Mutations in a minibinder against the fluoride channel FluC

The target was the fluoride-specific ion channel FluC from Chitinophagaceae.

Target sequence: MKAFLWVGLGGAMGSMLRFALQYFFNVGAFPWGTLGVNLAGCLLMGLFWGLADRGSMPDSGRQLLMSGFCGGFTTLSAFSQESNALLQQQRNLSFFLYAAGTFLGGLLATFAGYKAIPS

Starting binder sequence: PPKEEVKAQLENEFQRNQNVAEAVVEVAEEEADGDDEEEVEELKSVAKFVKPFAKTIYKPILKRAEAQ

Folding the sequences together gives this model.
Amino acid sequence: MKAFLWVGLGGAMGSMLRFALQYFFNVGAFPWGTLGVNLAGCLLMGLFWGLADRGSMPDSGRQLLMSGFCGGFTTLSAFSQESNALLQQQRNLSFFLYAAGTFLGGLLATFAGYKAIPS
Amino acid sequence: PPKEEVKAQLENEFQRNQNVAEAVVEVAEEEADGDDEEEVEELKSVAKFVKPFAKTIYKPILKRAEAQ
């Protein structure tokens, strides 16, 4: 079974790109880089999901791009750490906007990506 | 983060990605049985892309860290 191998390759590349984007955009008091990678990753997941539903993506593509790349590119652990840091800094409004923006933005991004692929 | 920390993180990420690419090829070749020959060649092709992909991504990071 080659699924692990595809997922591993995708995850390596996804996590590398995430690291770079976080480095360049997580430079201020608000984690714009982490927000961006999570929203973009959710959008990409929706697009790949739409392609998969149309039968346009083989199993290896789903493993490489959806489980692998999107899995490595998005991050709950960095979101969680950053959210706790905001609360410890007493920045409750920033925490709320970050958490709500990530959750609702991610859901909407995945939905939008899925609908962008015509059936 | 400090310049030295960024360089250490870059080296760790680069080495990890090379190790993953090499392990994928080794496992694919060990478990190949002829029926999956096309898939093994696809895996090897993608695995070869990891190194140039990593270099393209990490060069701007290293340049910024060195400028600071």

All structures and binding changes were computed predictions, not measurements.

Round 1 tried Ile57Val in the binder. In simulations of the complex, the variant was predicted to bind about as favorably as the starting design, which remained the parent sequence. Ile57 had lain against target Met16 and Leu17. Valine, one carbon smaller, kept only Leu17, at no apparent cost.

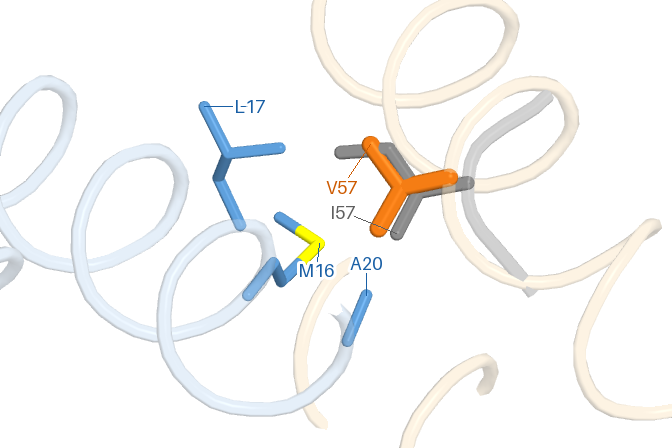
Ile57Val near target Met16, Leu17 and Ala20, with the old side chain gray, the new one orange and target residues blue. In every panel, a dashed line is a polar contact in that particular model; the text follows the consensus of the predictions, so the two can differ.

Round 2 tried Tyr58Phe. The predicted grip on the target neither tightened nor loosened, and the mutation was not kept. Without its hydroxyl, the ring still met target Met16 but no longer reached Phe19, suggesting that this second contact contributed little.

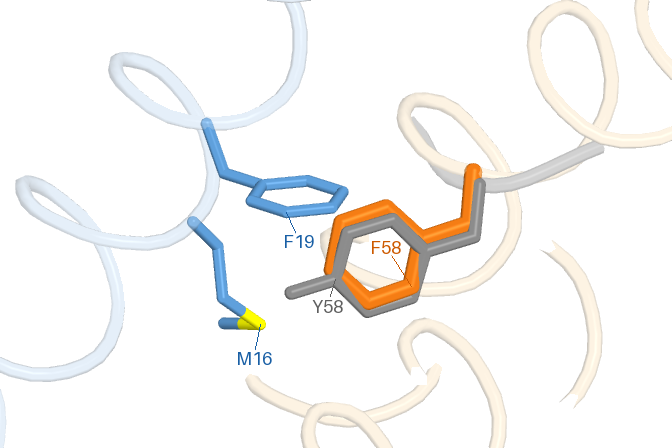
Tyr58Phe beside target Met16 and Phe19.

Round 3 combined Val24Leu/Val27Met/Arg64Leu. Versus the parent sequence, the variant was predicted to be a far weaker binder and was discarded. Binder Val24 had touched target Leu5 and Leu9, Val27 had shared Leu5, and Arg64 had rested on target Tyr23 and Phe24. The variant could not be placed reliably, so there were no new contacts to explain the loss.

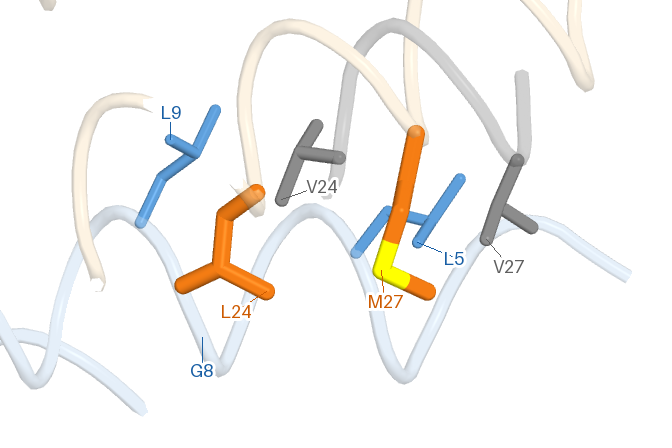
Val24Leu and Val27Met overlaid on the earlier design's pose, near target Leu5, Gly8 and Leu9.

Round 4 introduced Ala28Tyr/Pro60Val/Ile61Met. Modelled binding was far less favorable, and the parent sequence stood. Binder Ala28 had grazed target Lys2 and Leu5, Pro60 had met target Phe24, and Ile61 had sat among target Phe19, Ala20, Tyr23 and Phe24. No dependable arrangement emerged for the variant, and no single mutation could be blamed.

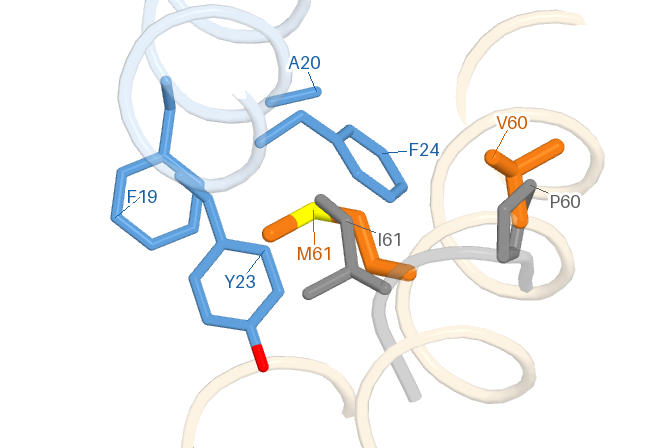
Ile61Met and Pro60Val with target Phe19, Ala20, Tyr23 and Phe24.

Round 5 tried Asp36Tyr/Ala47Ile/Ile61Trp. The computed grip loosened greatly, and the set was dropped. Tyrosine removed the charge behind Asp36's salt bridge to target Lys2, while the other mutations added bulk where the binder already met target Leu9 and the aromatic patch around Ala20. Lost attraction or crowding could have mattered, but the variant's position was too uncertain to tell.

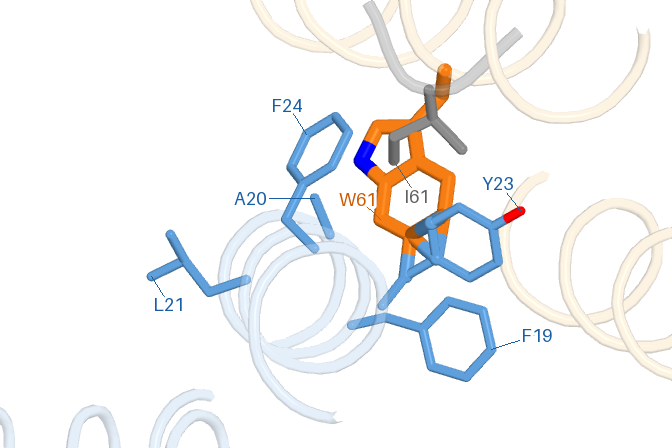
Ile61Trp with target Phe19, Ala20, Tyr23 and Phe24.

Round 6 tested Val50Phe. Versus the parent sequence, this was predicted to be the weaker binder and was not kept. Valine had touched target Met13, whereas phenylalanine also reached Leu9, Ala12 and Met16. Binder Val46 gained target Leu64, but binder Val24 and Phe49 lost target Leu9 and Met13, respectively. The large ring may have made its contacts at its neighbors' expense.

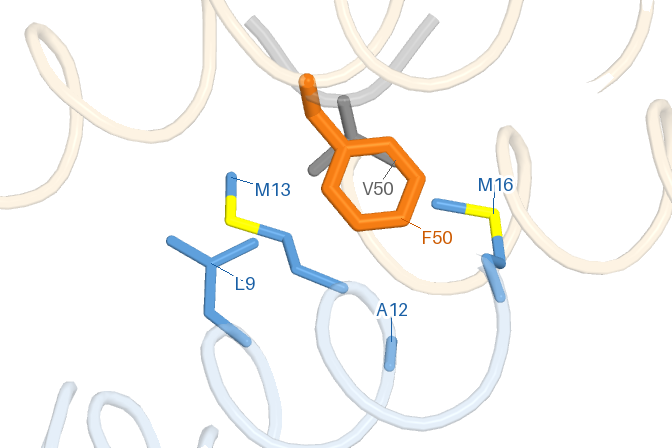
Val50Phe among target Leu9, Ala12, Met13 and Met16.

Round 7 combined Asn17Ile/Ile61Phe/Gln68Met. In the modelled complex, the variant bound far less favorably and was set aside. Phe61 kept isoleucine's partners, but position 17 lost target Ala12 and Met16, and position 68 lost its faint contact with target Tyr23. Binder Val6 also left Tyr23, and binder Val46 and Ala47 left target Leu9. New contacts from binder Asp36, Leu43 and Val46 to target Lys2, Leu9 and Leu64, respectively, apparently did not compensate.

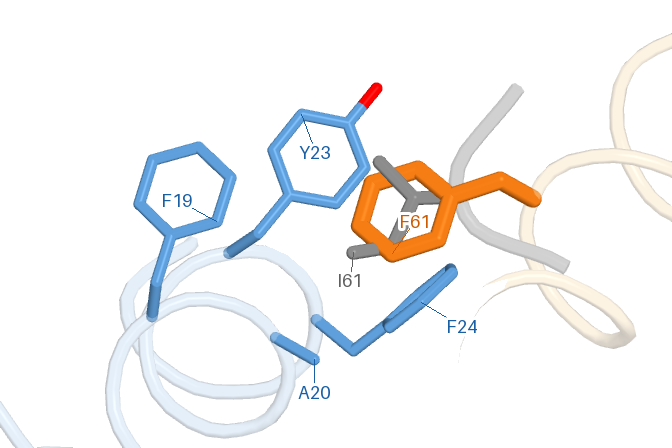
Ile61Phe beside target Phe19, Ala20, Tyr23 and Phe24.

Round 8 introduced Val24Trp/Val27Ile/Arg64Val. The predicted grip loosened sharply, leaving the parent sequence in place. As in round 3, larger residues replaced the valines on target Leu5, the arginine on target Tyr23 and Phe24 was removed, and no trustworthy complex resulted. Either end of the interface could have been responsible.

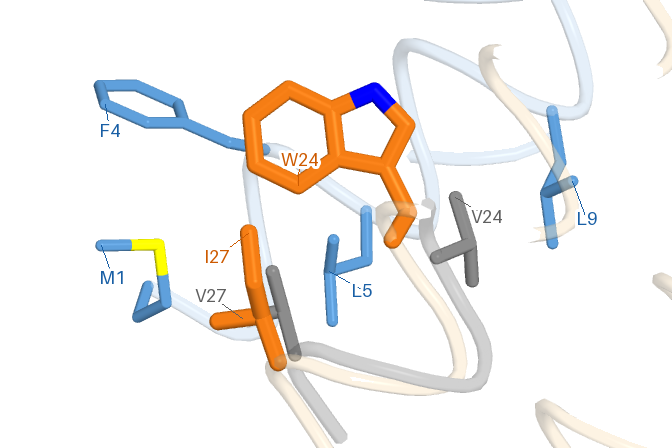
Val24Trp and Val27Ile near target Met1, Phe4, Leu5 and Leu9.

Round 9 tried Glu13Arg/Phe14Tyr/Val27Ile. The variant was predicted to be the stronger binder and became the parent sequence. Arg13 lay against target Phe19, whereas glutamate had made no lasting contact. Neither ring at position 14 engaged the target consistently, and Ile27 kept valine's contact with target Leu5. The added contact or the larger hydrophobic side chain at 27 may have helped, but their effects were not separated.

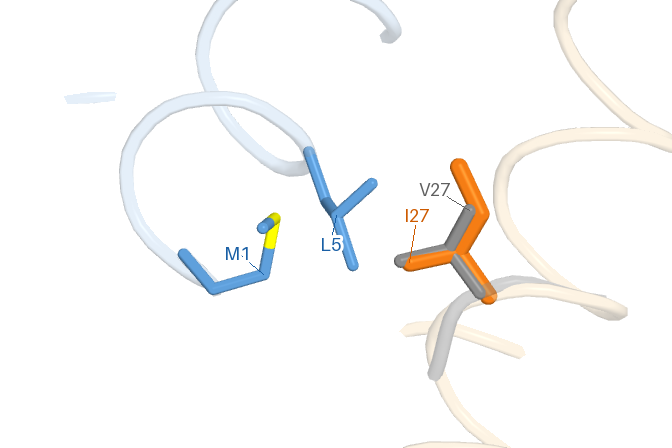
Val27Ile beside target Met1 and Leu5.

Round 10 combined Leu10Glu/Glu42Phe/Phe49Val. Simulations predicted far less favorable binding than for the new parent sequence, so the set was discarded. Binder Leu10 had brushed target Phe19, Glu42 had rested on target Trp6, and Phe49 had covered target Met13. Losing hydrophobic surface at 10 and 49 might have hurt, but there was no reliable structure in which to check.

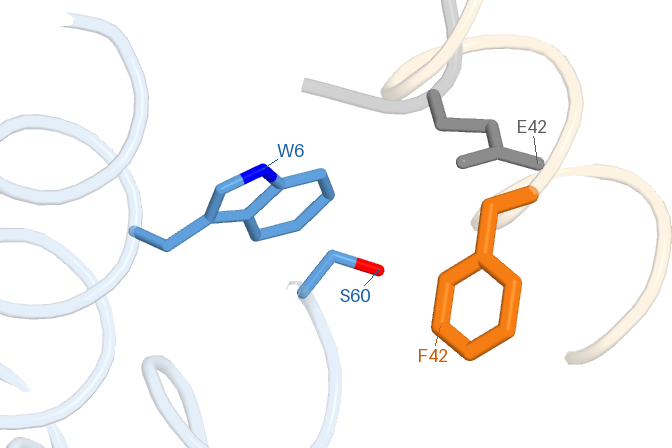
Glu42Phe overlaid on the earlier design's pose, near target Trp6 and Ser60.

Round 11 tested Pro52Ser. The predicted grip tightened greatly, and the variant became the parent sequence. Neither residue at 52 made lasting contact with the target. Elsewhere, binder Tyr14, Val20 and Val46 gained target Met16, Gly8 and Leu64, respectively, while binder Pro60 slipped away from target Phe24. Proline cannot donate a backbone hydrogen bond and often bends a helix, so its replacement may have let the binder's second helix settle into a better fit.

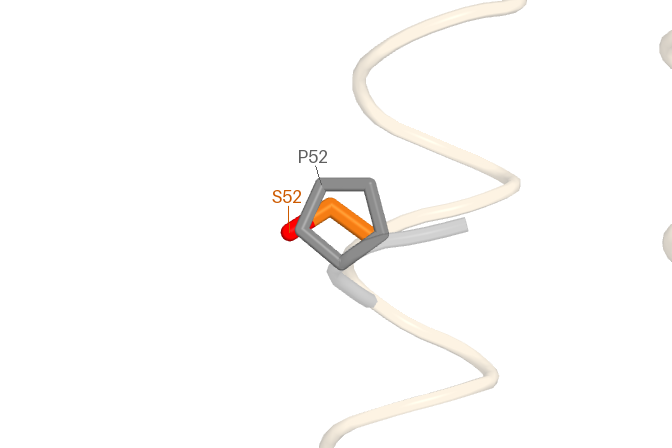
Pro52Ser, with no target residue close enough to be drawn.

Round 12 tried the reversion Arg13Glu. Versus the parent sequence, it was predicted to be an equally good binder, and arginine stayed. Both side chains touched target Phe19. Glutamate removed a positive charge near target Arg18 without evident benefit. The tie also cast doubt on arginine as the source of the gain in round 9.

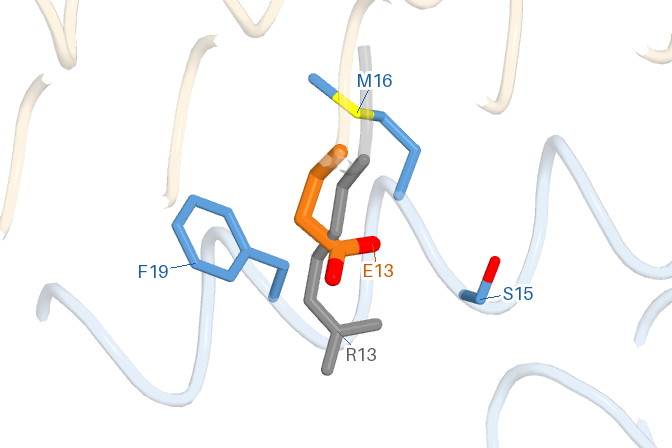
Arg13Glu near target Ser15, Met16 and Phe19.

Round 13 introduced Leu43Ile/Pro60Ile/Ile61Val. In the modelled complex, the variant bound more favorably, and all three mutations were carried forward. Ile43 kept target Lys2, Leu5 and Trp6. Ile60 settled against target Phe24, which proline had only skimmed, while Val61 kept target Ala20 and Tyr23 but gave up Phe19 and Phe24. Binder Gln68 gained a hydrogen bond to Tyr23, and binder Val20 and Ile57 lost target Gly8 and Leu17, respectively. Removing another helical proline and redistributing bulk may have suited the aromatic patch, though no mutation was tested alone.

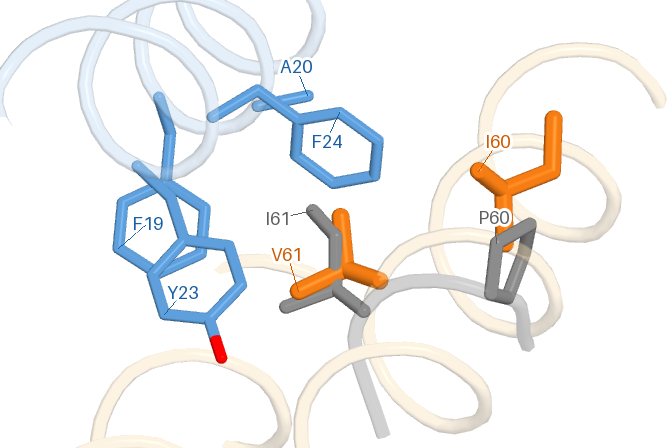
Ile61Val and Pro60Ile with target Phe19, Ala20, Tyr23 and Phe24.

Round 14 tested Ala65Ile. The computed grip was essentially unchanged, so the parent sequence stood. Isoleucine made fuller contact with target Tyr23 than alanine had, and binder Arg13 gained a hydrogen bond to target Ser15. The contacts did not explain why these additions brought no benefit.

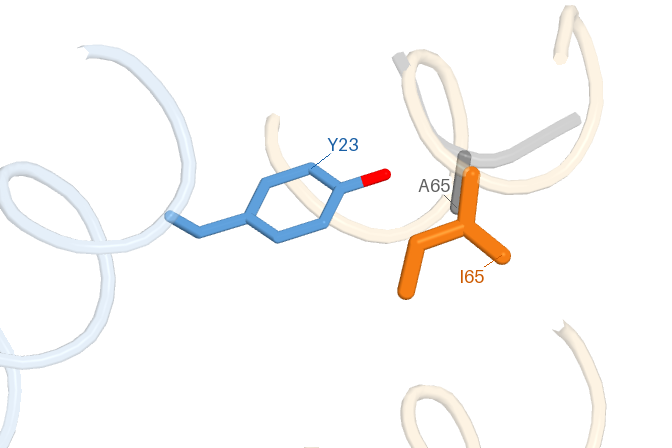
Ala65Ile beside target Tyr23.

Round 15 combined Glu30Ala/Val50Ala/Ala65Ile. The variant was expected to bind about as well as the parent sequence and was not adopted. Position 30 had no persistent target contact in either form. Ala50 kept target Met13 but lost Leu9, and Ile65 again met target Tyr23. Binder Arg13 hydrogen-bonded to target Ser15, and binder Asn17 and Val20 gained target Ala12 and Gly8, respectively. Small gains and losses may have cancelled.

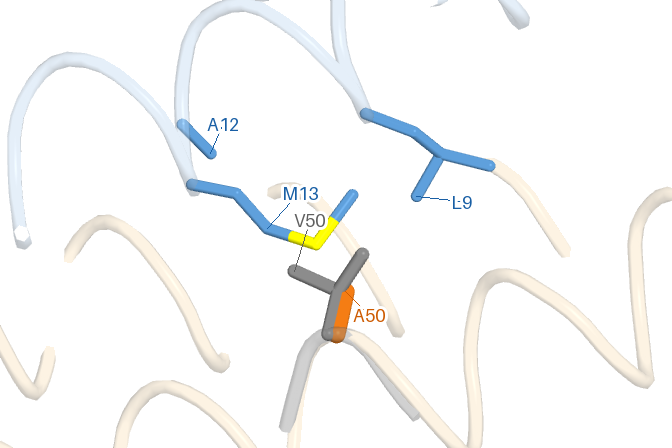
Val50Ala near target Leu9, Ala12 and Met13.

Round 16 tried Arg13Glu on the current parent sequence. Simulations again predicted about equally favorable binding, and arginine was retained. The contact with target Phe19 persisted, the like-charge pairing with target Arg18 disappeared, and binder Asn17 met target Ala12 and hydrogen-bonded to its backbone. The sign of the charge at 13 seemed to matter little.

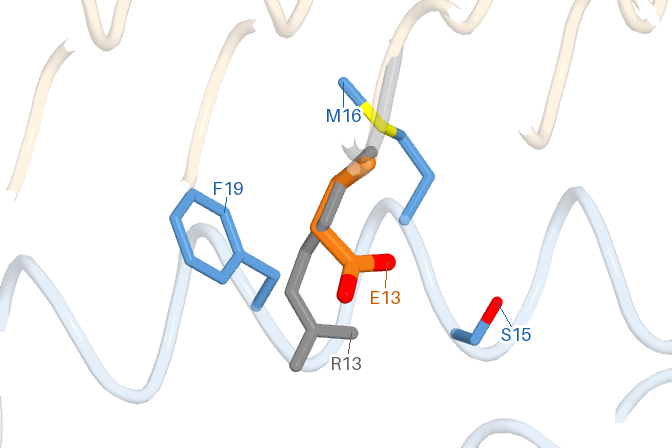
Arg13Glu beside target Ser15, Met16 and Phe19.

The best design was that of round 13, carrying Glu13Arg/Phe14Tyr/Val27Ile/Leu43Ile/Pro52Ser/Pro60Ile/Ile61Val. It was predicted to bind far better than the start, through a confidently modelled interface.

Final binder sequence: PPKEEVKAQLENRYQRNQNVAEAVVEIAEEEADGDDEEEVEEIKSVAKFVKSFAKTIYKIVLKRAEAQ

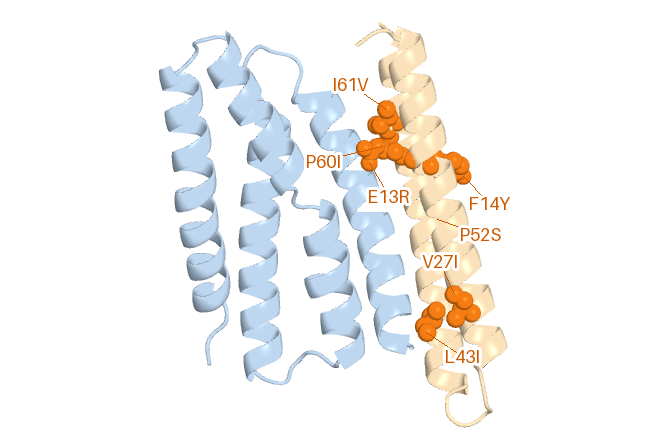
The whole final complex, with the target pale blue, the binder pale orange and side chains that differ from the start as orange spheres.

Overall, the predictions favored two binder helices laying mostly hydrophobic side chains along the target's helical surface. Small and medium aliphatic residues at binder positions 24, 27, 43, 46, 47 and 50 covered target Leu5, Trp6 and Leu9. Aromatic rings at 14, 49 and 53, with Ile57, covered target Met13, Met16 and Leu17. Binder Gln9, Leu10 and a long side chain of either charge at 13 met target Phe19, while binder Val6, Ile60, Val61 and Arg64 held the patch around target Tyr23 and Phe24. At the ends, binder Asp36 formed a salt bridge with target Lys2, and binder Glu39 and Gln68 hydrogen-bonded to target Trp6 and Tyr23, respectively.

The clearest predicted preference was for serine over proline at binder position 52, away from the contact surface. The predictions disfavored phenylalanine at 50 and, less certainly because they came only in combinations, larger residues at 24, methionine or aromatics at 61, and replacement of Arg64. They appeared to favor helix shape and moderate side-chain size over simply adding contacts.